Mutating a minibinder against a Strongyloidea fibronectin type-III protein

The target is a fibronectin type-III domain-containing protein from Strongyloidea.

Target sequence: MMHSGIGRNPYLPALARVEANPIQKVDVIYSHEVNSVRLQWILEPHIRTDQIAGYDVYVSDDKDRPDSQWRLVRLSNREAALALDNLQSSTEYFVRVNIRNKDGSVIRAPSIYRFKTIDWRHTSRNHVNPFE

Starting binder sequence: MEIEDLKKAVAEYKKGNNTLTIYKYYDEKKGEILYLAVFEDSDENFRIAYEFRAEDYEESVEELKEELEEQ

A model of the two together, with the target as the first chain:
Amino acid sequence: MMHSGIGRNPYLPALARVEANPIQKVDVIYSHEVNSVRLQWILEPHIRTDQIAGYDVYVSDDKDRPDSQWRLVRLSNREAALALDNLQSSTEYFVRVNIRNKDGSVIRAPSIYRFKTIDWRHTSRNHVNPFE
Amino acid sequence: MEIEDLKKAVAEYKKGNNTLTIYKYYDEKKGEILYLAVFEDSDENFRIAYEFRAEDYEESVEELKEELEEQ
Repeated sequence: MMHSGIGRNPYLPALARVEANPIQKVDVIYSHEVNSVRLQWILEPHIRTDQIAGYDVYVSDDKDRPDSQWRLVRLSNREAALALDNLQSSTEYFVRVNIRNKDGSVIRAPSIYRFKTIDWRHTSRNHVNPFE
Repeated sequence: MEIEDLKKAVAEYKKGNNTLTIYKYYDEKKGEILYLAVFEDSDENFRIAYEFRAEDYEESVEELKEELEEQ
């Protein structure tokens, strides 16, 4: 399981590699019935929420895809959560969250979060017993 | 729902740095008892949770234990 290593540029100066992740915690809640997920996050206490214009959430099934080719979901500052539906079953997804500030600056979170979709009711490895 | 609100852990499984904890709770919106299986990596501030119904308990737990072993 790999999380944040891909997003770091190894040629940056050592001090520039100090992790300054603005996101304290990410929860991913997956519902297999509709093959959807809810992402939600909490910011580090020092992040000024009154300065936030919104969030840019990038989603991909390929961690190495160029950034411009990730699916982009733009959220308002009223939401620190995102629901994704119509996902492919048995697929690993990668997520990045950027903070868009009102002054136009962008805080890029250094972490790449991952989750895998599972369709338990319809998988070939389902151990369904005919006794419902 | 907030994962921090969960109080009734009914099972726990560990492999390496990963922990799978299964919580039982009542979902007032749906009017039923549900389970939330929470994967945690001790090295990350990241959790992934799988919600499932009581009738799916054994199937869901078996699949998630297999996922835990693949870590």

All structures and binding effects described here are computed, and none has been measured.

The first step is E59L, in the binder's helix. The model cannot place the starting design reliably on the target, so E59 has no contacts to assign. The mutation is predicted to be tolerated, with no real gain, and is not kept. With leucine in place of the acid, the placement remains uncertain.

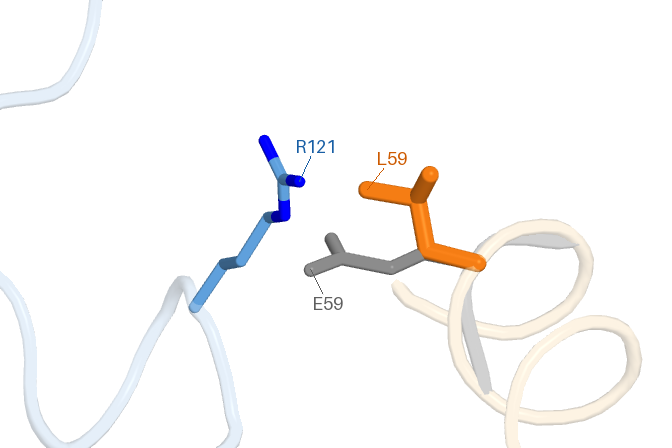
E59L near target R121, with the old binder laid onto the new pose; in close-ups the old side chain is gray, the new one orange and target residues blue. Here and below, any dashes link polar atoms that lie close in one sampled model; only those that persist from model to model count as bonds in the text.

R47F replaces an arginine in the binder's fourth strand, again with no dependable contacts beforehand. The design ranks worse and is dropped. It has no settled position either, so contacts cannot explain the cost of trading a positive charge for an aromatic ring.

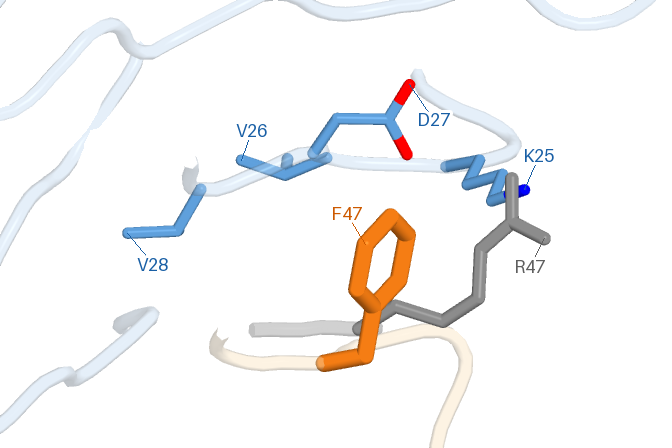
R47F with target K25, V26, D27 and V28.

S60R puts a long, basic side chain on the helix in place of a serine with no assignable partner. The modelled interface improves, and this becomes the best design so far. The binder now has a well-defined position, with R60 lying against target W120. Arginine can rest its chain and flat charged end on an aromatic ring, which may help settle the complex.

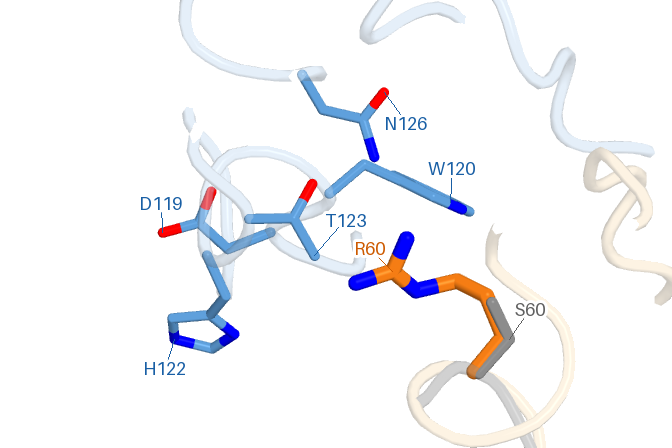
S60R with target D119, W120, H122 and T123, the old binder laid onto the new pose.

Near the end of the helix, E69L changes a glutamate that makes no consistent contact with the target. By the model, this variant is less likely to bind, and it is discarded. Its placement becomes uncertain, although no direct contact of E69 accounts for that.

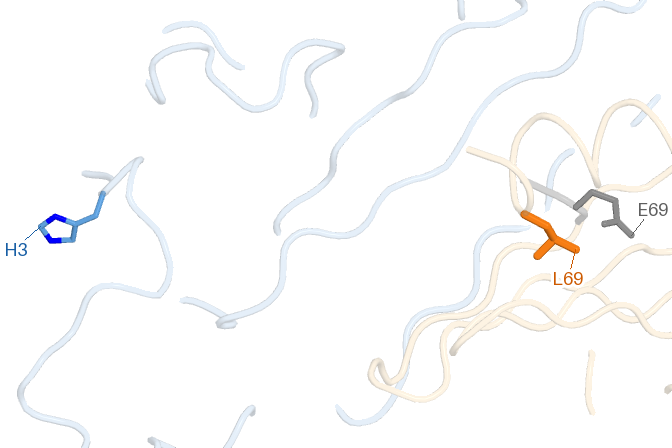
E69L with target H3.

The next step pairs L34I, in the third strand, with R60Q. Binder L34 rests against target H32, and R60 against target W120. The pair ranks far worse, so both original residues stay. The binder no longer docks reliably. Losing the arginine could be responsible, but so could the altered branching at position 34.

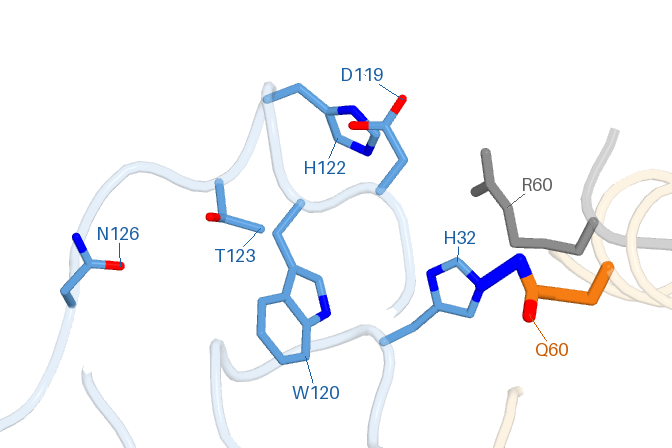
R60Q with target H32, D119, W120 and T123.

I3H and E55Y change two loop residues: I3 sits against target D27, while E55 lies along target R125 and forms a salt bridge with it. Together they are predicted to be damaging, and neither is kept. No clear docking position survives. Tyrosine cannot replace the charge pair and histidine is more polar than isoleucine, so either may contribute.

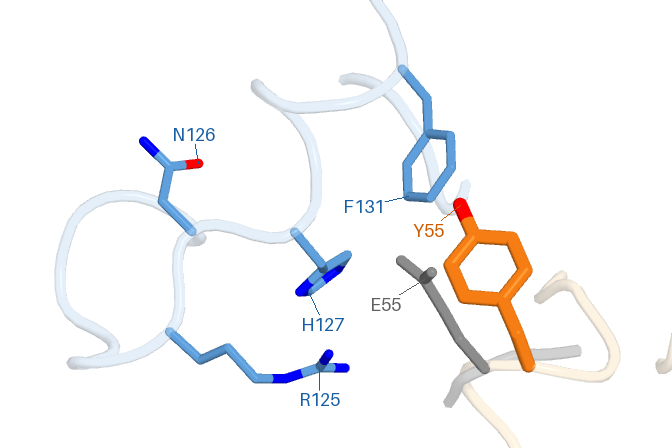
E55Y with target R125, N126, H127 and F131.

R47L comes with E55D, which shortens the acid paired with target R125. In the best design so far, R47 makes backbone hydrogen bonds to target V26 and V28 and a salt bridge to target D27, while sitting near the like charge of target K25. The modelled interface deteriorates sharply, and the pair is dropped. The binder's position is again undefined. Leucine's inability to pair with D27 is a plausible cause, though the shorter reach of D55 may also matter.

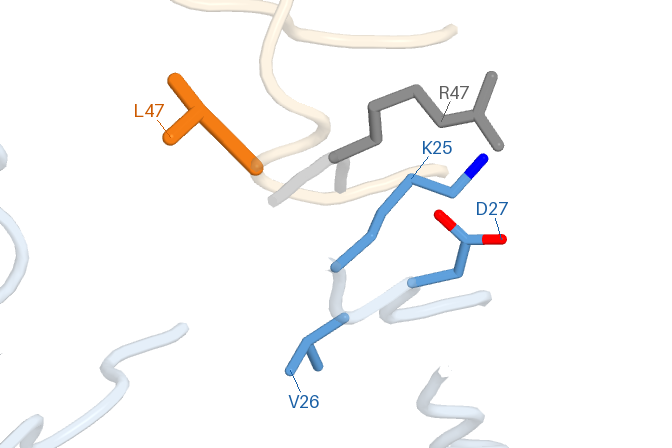
R47L with target K25, V26 and D27, the variant laid onto the earlier design's pose.

M1L and E4D alter the binder's N-terminal loop, where M1 grazes target I29 and E4 forms a salt bridge with target K25. The design ranks better, and both mutations are carried forward with S60R. L1 makes a backbone hydrogen bond to target Q40, while D4 has no regular partner. Elsewhere, binder E51 leaves target S31 and binder D56 loses a salt bridge to target R125. A better-seated terminus might outweigh these losses, but the contacts explain the gain poorly.

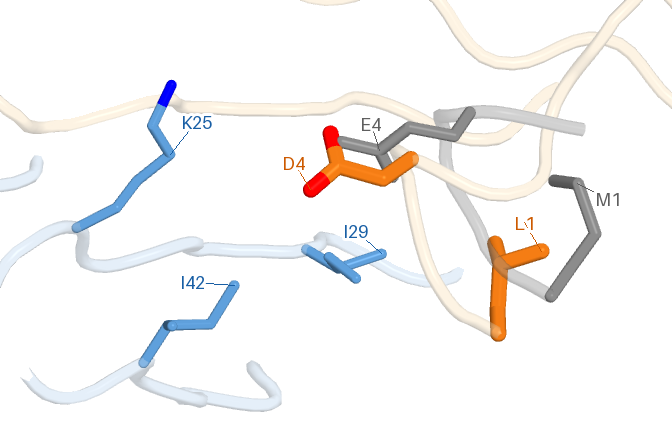
M1L and E4D with target K25, I29 and I42.

At the same positions, L1F replaces the leucine bonded to target Q40, and D4G removes the unpartnered aspartate. This combination is predicted to be highly damaging, and L1 and D4 remain. F1 lies against target I29 without the Q40 bond, and binder R60 loses a contact with target T123. Binder E51 gains a backbone bond to target H32, and binder E32 escapes the like charge of target E33, but these evidently do not compensate. The bulky ring may displace the terminus, or glycine may loosen it.

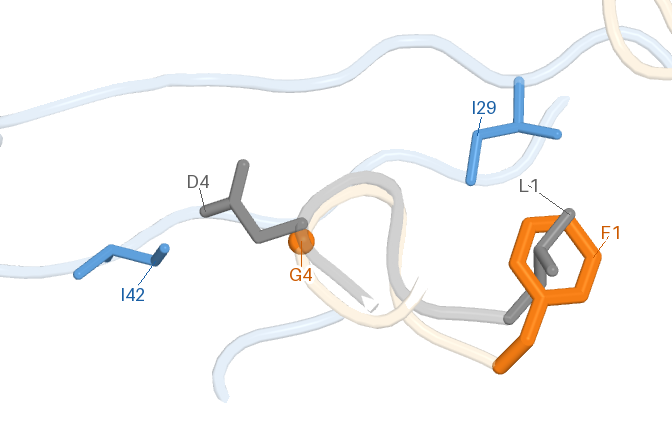
L1F and D4G with target I29 and I42.

F46M changes a fourth-strand phenylalanine nestled against target V26, V28, Y113 and R114. The model finds the variant more likely to bind, and it becomes the best design so far. M46 keeps all those neighbours except V26. Binder N45 and Y50 gain hydrogen bonds to the backbone of target I23 and K116, respectively, while binder I48 parts from target Y30. A slimmer, flexible hydrophobic side chain probably lets the strand seat more comfortably.

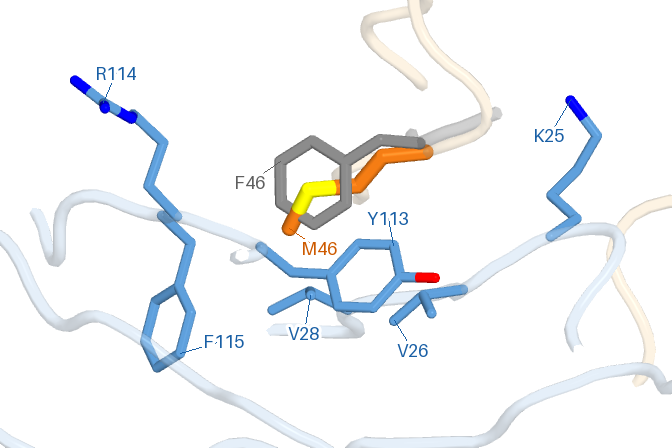
F46M with target V26, V28, Y113 and R114.

E40L, in the third strand, is combined with M46F. E40 has no persistent target contact, and M46 touches target V28, Y113 and R114. The result ranks far worse and is set aside. F46 regains target V26, but binder N45 loses its bond to target I23 and binder R47 no longer lies against target K25. Undoing F46M presumably explains part of the fall, and its size suggests that removing the acid costs something too.

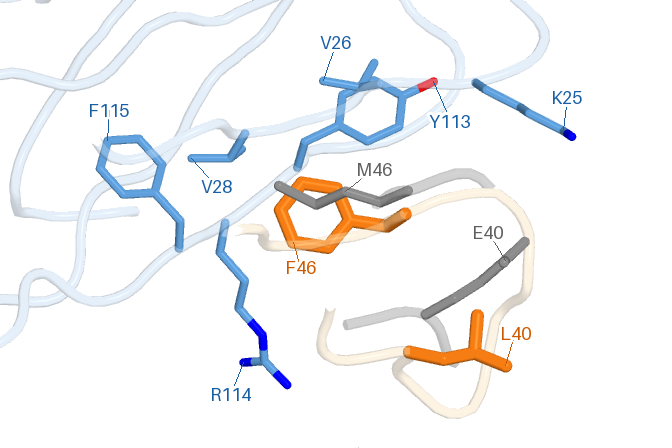
M46F and E40L with target K25, V26, V28, Y113 and R114.

E51L is further along the fourth strand. E51 pairs its backbone with target Y30, rests against target H32 and hydrogen bonds to that histidine's backbone. With leucine the modelled interface deteriorates, so glutamate stays. L51 retains only the Y30 bond. New contacts from binder R47, R53 and E63 to target D27, E33 and W120, respectively, do not rescue it, suggesting that the polar hold on H32 is worth more.

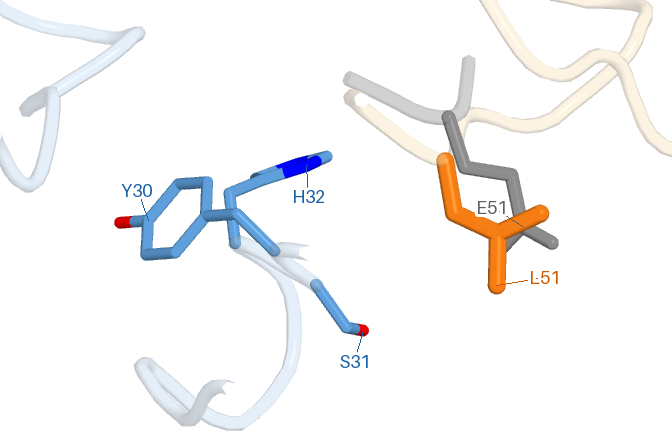
E51L with target Y30, S31 and H32.

K30L replaces a loop lysine that hydrogen bonds to target H32, and L36I changes a third-strand leucine that just brushes target I29. The design is less likely to bind, by the model, and is not retained. Neither new residue keeps a steady contact. Binder L64 reaches target W120, while binder N45 loses its bond to target I23. The missing lysine bond is a reasonable suspect, though the two mutations cannot be separated.

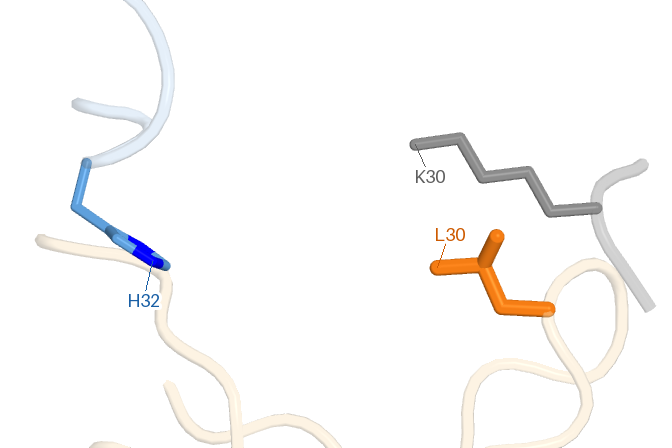
K30L with target H32.

N45H and R53V lie in the loops flanking the fourth strand. N45 touches target Q24, hydrogen bonds to the backbone of I23 and Q24, and pairs backbone to backbone with V26; binder R53 only skims target H32. The ranking hardly moves, and the best design so far is unchanged. H45 keeps the Q24 and V26 bonds, and V53 settles against H32. The I23 bond may be dispensable, or small gains and losses may cancel.

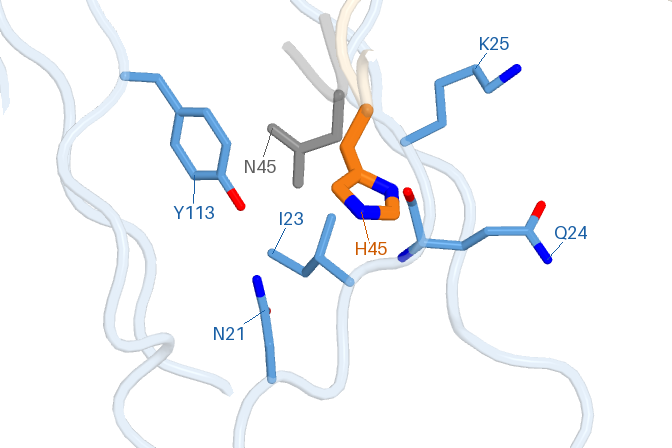
N45H with target N21, I23, Q24 and K25.

R47Y and I48V change neighbours in the fourth strand. R47 has its backbone bonds, its contact with target K25 and its salt bridge to target D27, while I48 touches target F115. The prediction is strongly damaging, and both are rejected. Y47 preserves the backbone bonds and the K25 contact, and V48 touches target V28 as well as F115. The salt bridge is gone, as is the bond from binder N45 to target I23. This points toward the charge pair, without excluding an effect of the smaller valine.

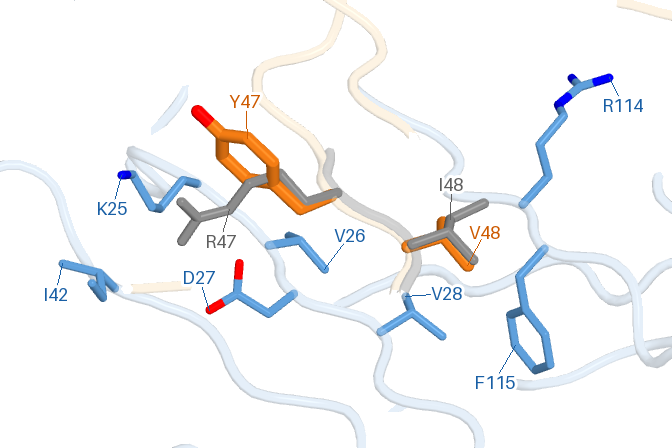
R47Y and I48V with target K25, D27, V28 and F115.

E51F and F52V sit at the end of that strand, where E51 engages target Y30 and H32 and F52 leans on target W120. This variant ranks worse and is left behind. F51 touches H32 but makes neither of the glutamate's hydrogen bonds, and V52 has no lasting contact. Binder N45 also loses its bonds to target I23 and Q24. As with E51L, a nonpolar residue seems a poor substitute at 51, although losing the ring at 52 may share the blame.

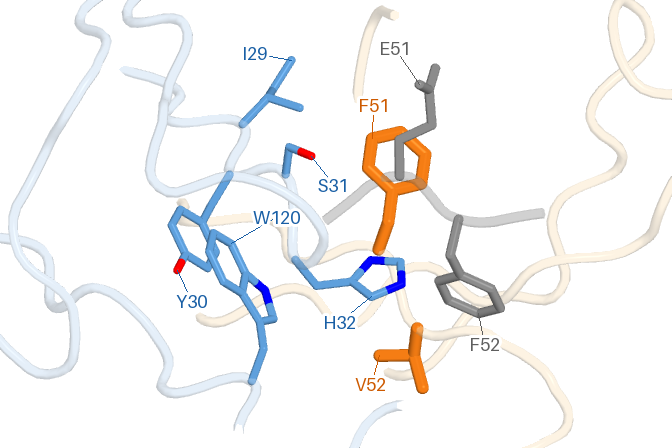
E51F and F52V with target Y30, H32 and W120.

L36Q makes the residue brushing target I29 polar, and R47K swaps the arginine bridged to target D27 for another base. By the model, binding becomes far less likely, and neither is kept. The binder has no reliable placement. Lysine may lack the reach and hydrogen-bonding geometry of arginine, or glutamine may disturb the binder's own packing.

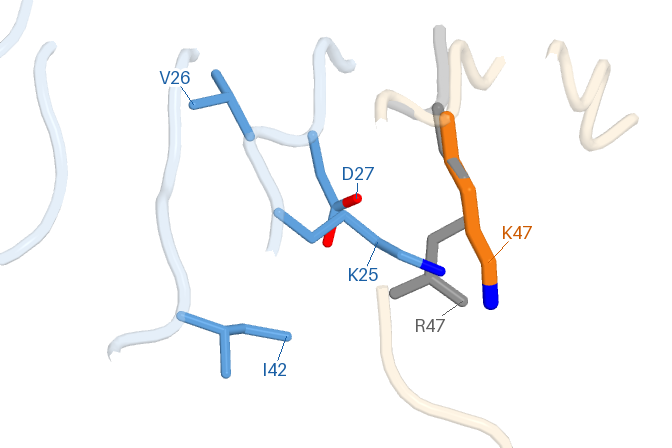
R47K with target K25, V26, D27 and I42.

E2N changes a loop residue in glancing contact with target Q40. It comes with Y50H in the fourth strand, where Y50 touches target Y30, I118 and W120 and hydrogen bonds to the backbone of target K116. The pair is predicted to be advantageous, and both are kept. The binder shifts: H50 retains Y30, gives up the other partners, and both touches and hydrogen bonds to target H32, while N2 still only grazes Q40. Binder R47 and I48 gain packing against target D27 and Y30, respectively, and binder E51 adds a backbone bond to H32. Binder N45 releases target I23 and Q24, and binder M46 leaves target R114. The smaller ring may allow closer pairing along the strand, though its effect is not isolated from that of E2N.

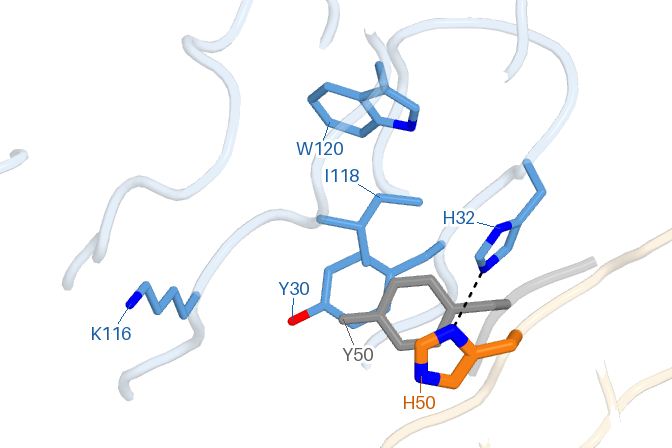
Y50H with target Y30, H32, K116, I118 and W120.

The best design overall carries M1L, E2N, E4D, F46M, Y50H and S60R. It ranks far better than the start and has a confidently predicted interface.

Final binder sequence: LNIDDLKKAVAEYKKGNNTLTIYKYYDEKKGEILYLAVFEDSDENMRIAHEFRAEDYEERVEELKEELEEQ

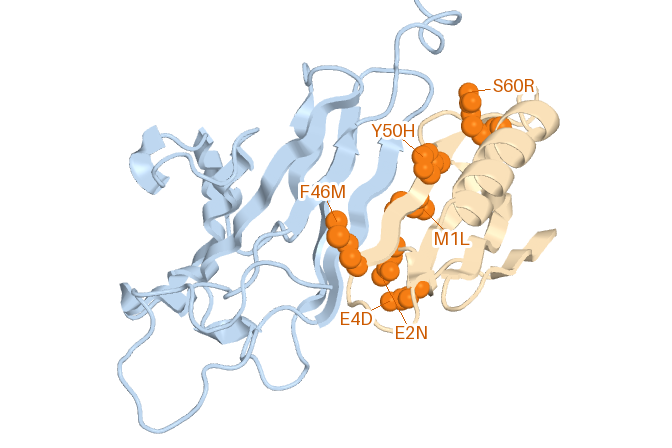
The whole final complex, with the target pale blue, the binder pale orange and side chains that differ from the start as orange spheres.

The predictions favor a binder that lays a strand alongside target residues 26 to 32, with backbone hydrogen bonds from binder N45, R47, A49 and E51. Arginine is preferred at 47, where it pairs with target D27; every variant replacing it ranks worse, though most carry a second mutation. Nonpolar side chains line the pairing, with I48 against target V28 and Y30 and A49 against target I29, and methionine is favored over phenylalanine at 46.

Around target H32, the model favors hydrogen-bonding residues: histidine at binder position 50, glutamate at 51 and arginine at 60, which ends up on H32 after first appearing beside target W120. Salt bridges flank the strand, from binder E40 to target K25 and from binder R53 to target E33, while binder L1 and I3 meet target Q40 and D27. The changes to avoid, on these predictions, are replacing R47 and making position 51 nonpolar. Paired mutations also argue, less directly, against removing R60 or combining a bulky first residue with glycine at 4.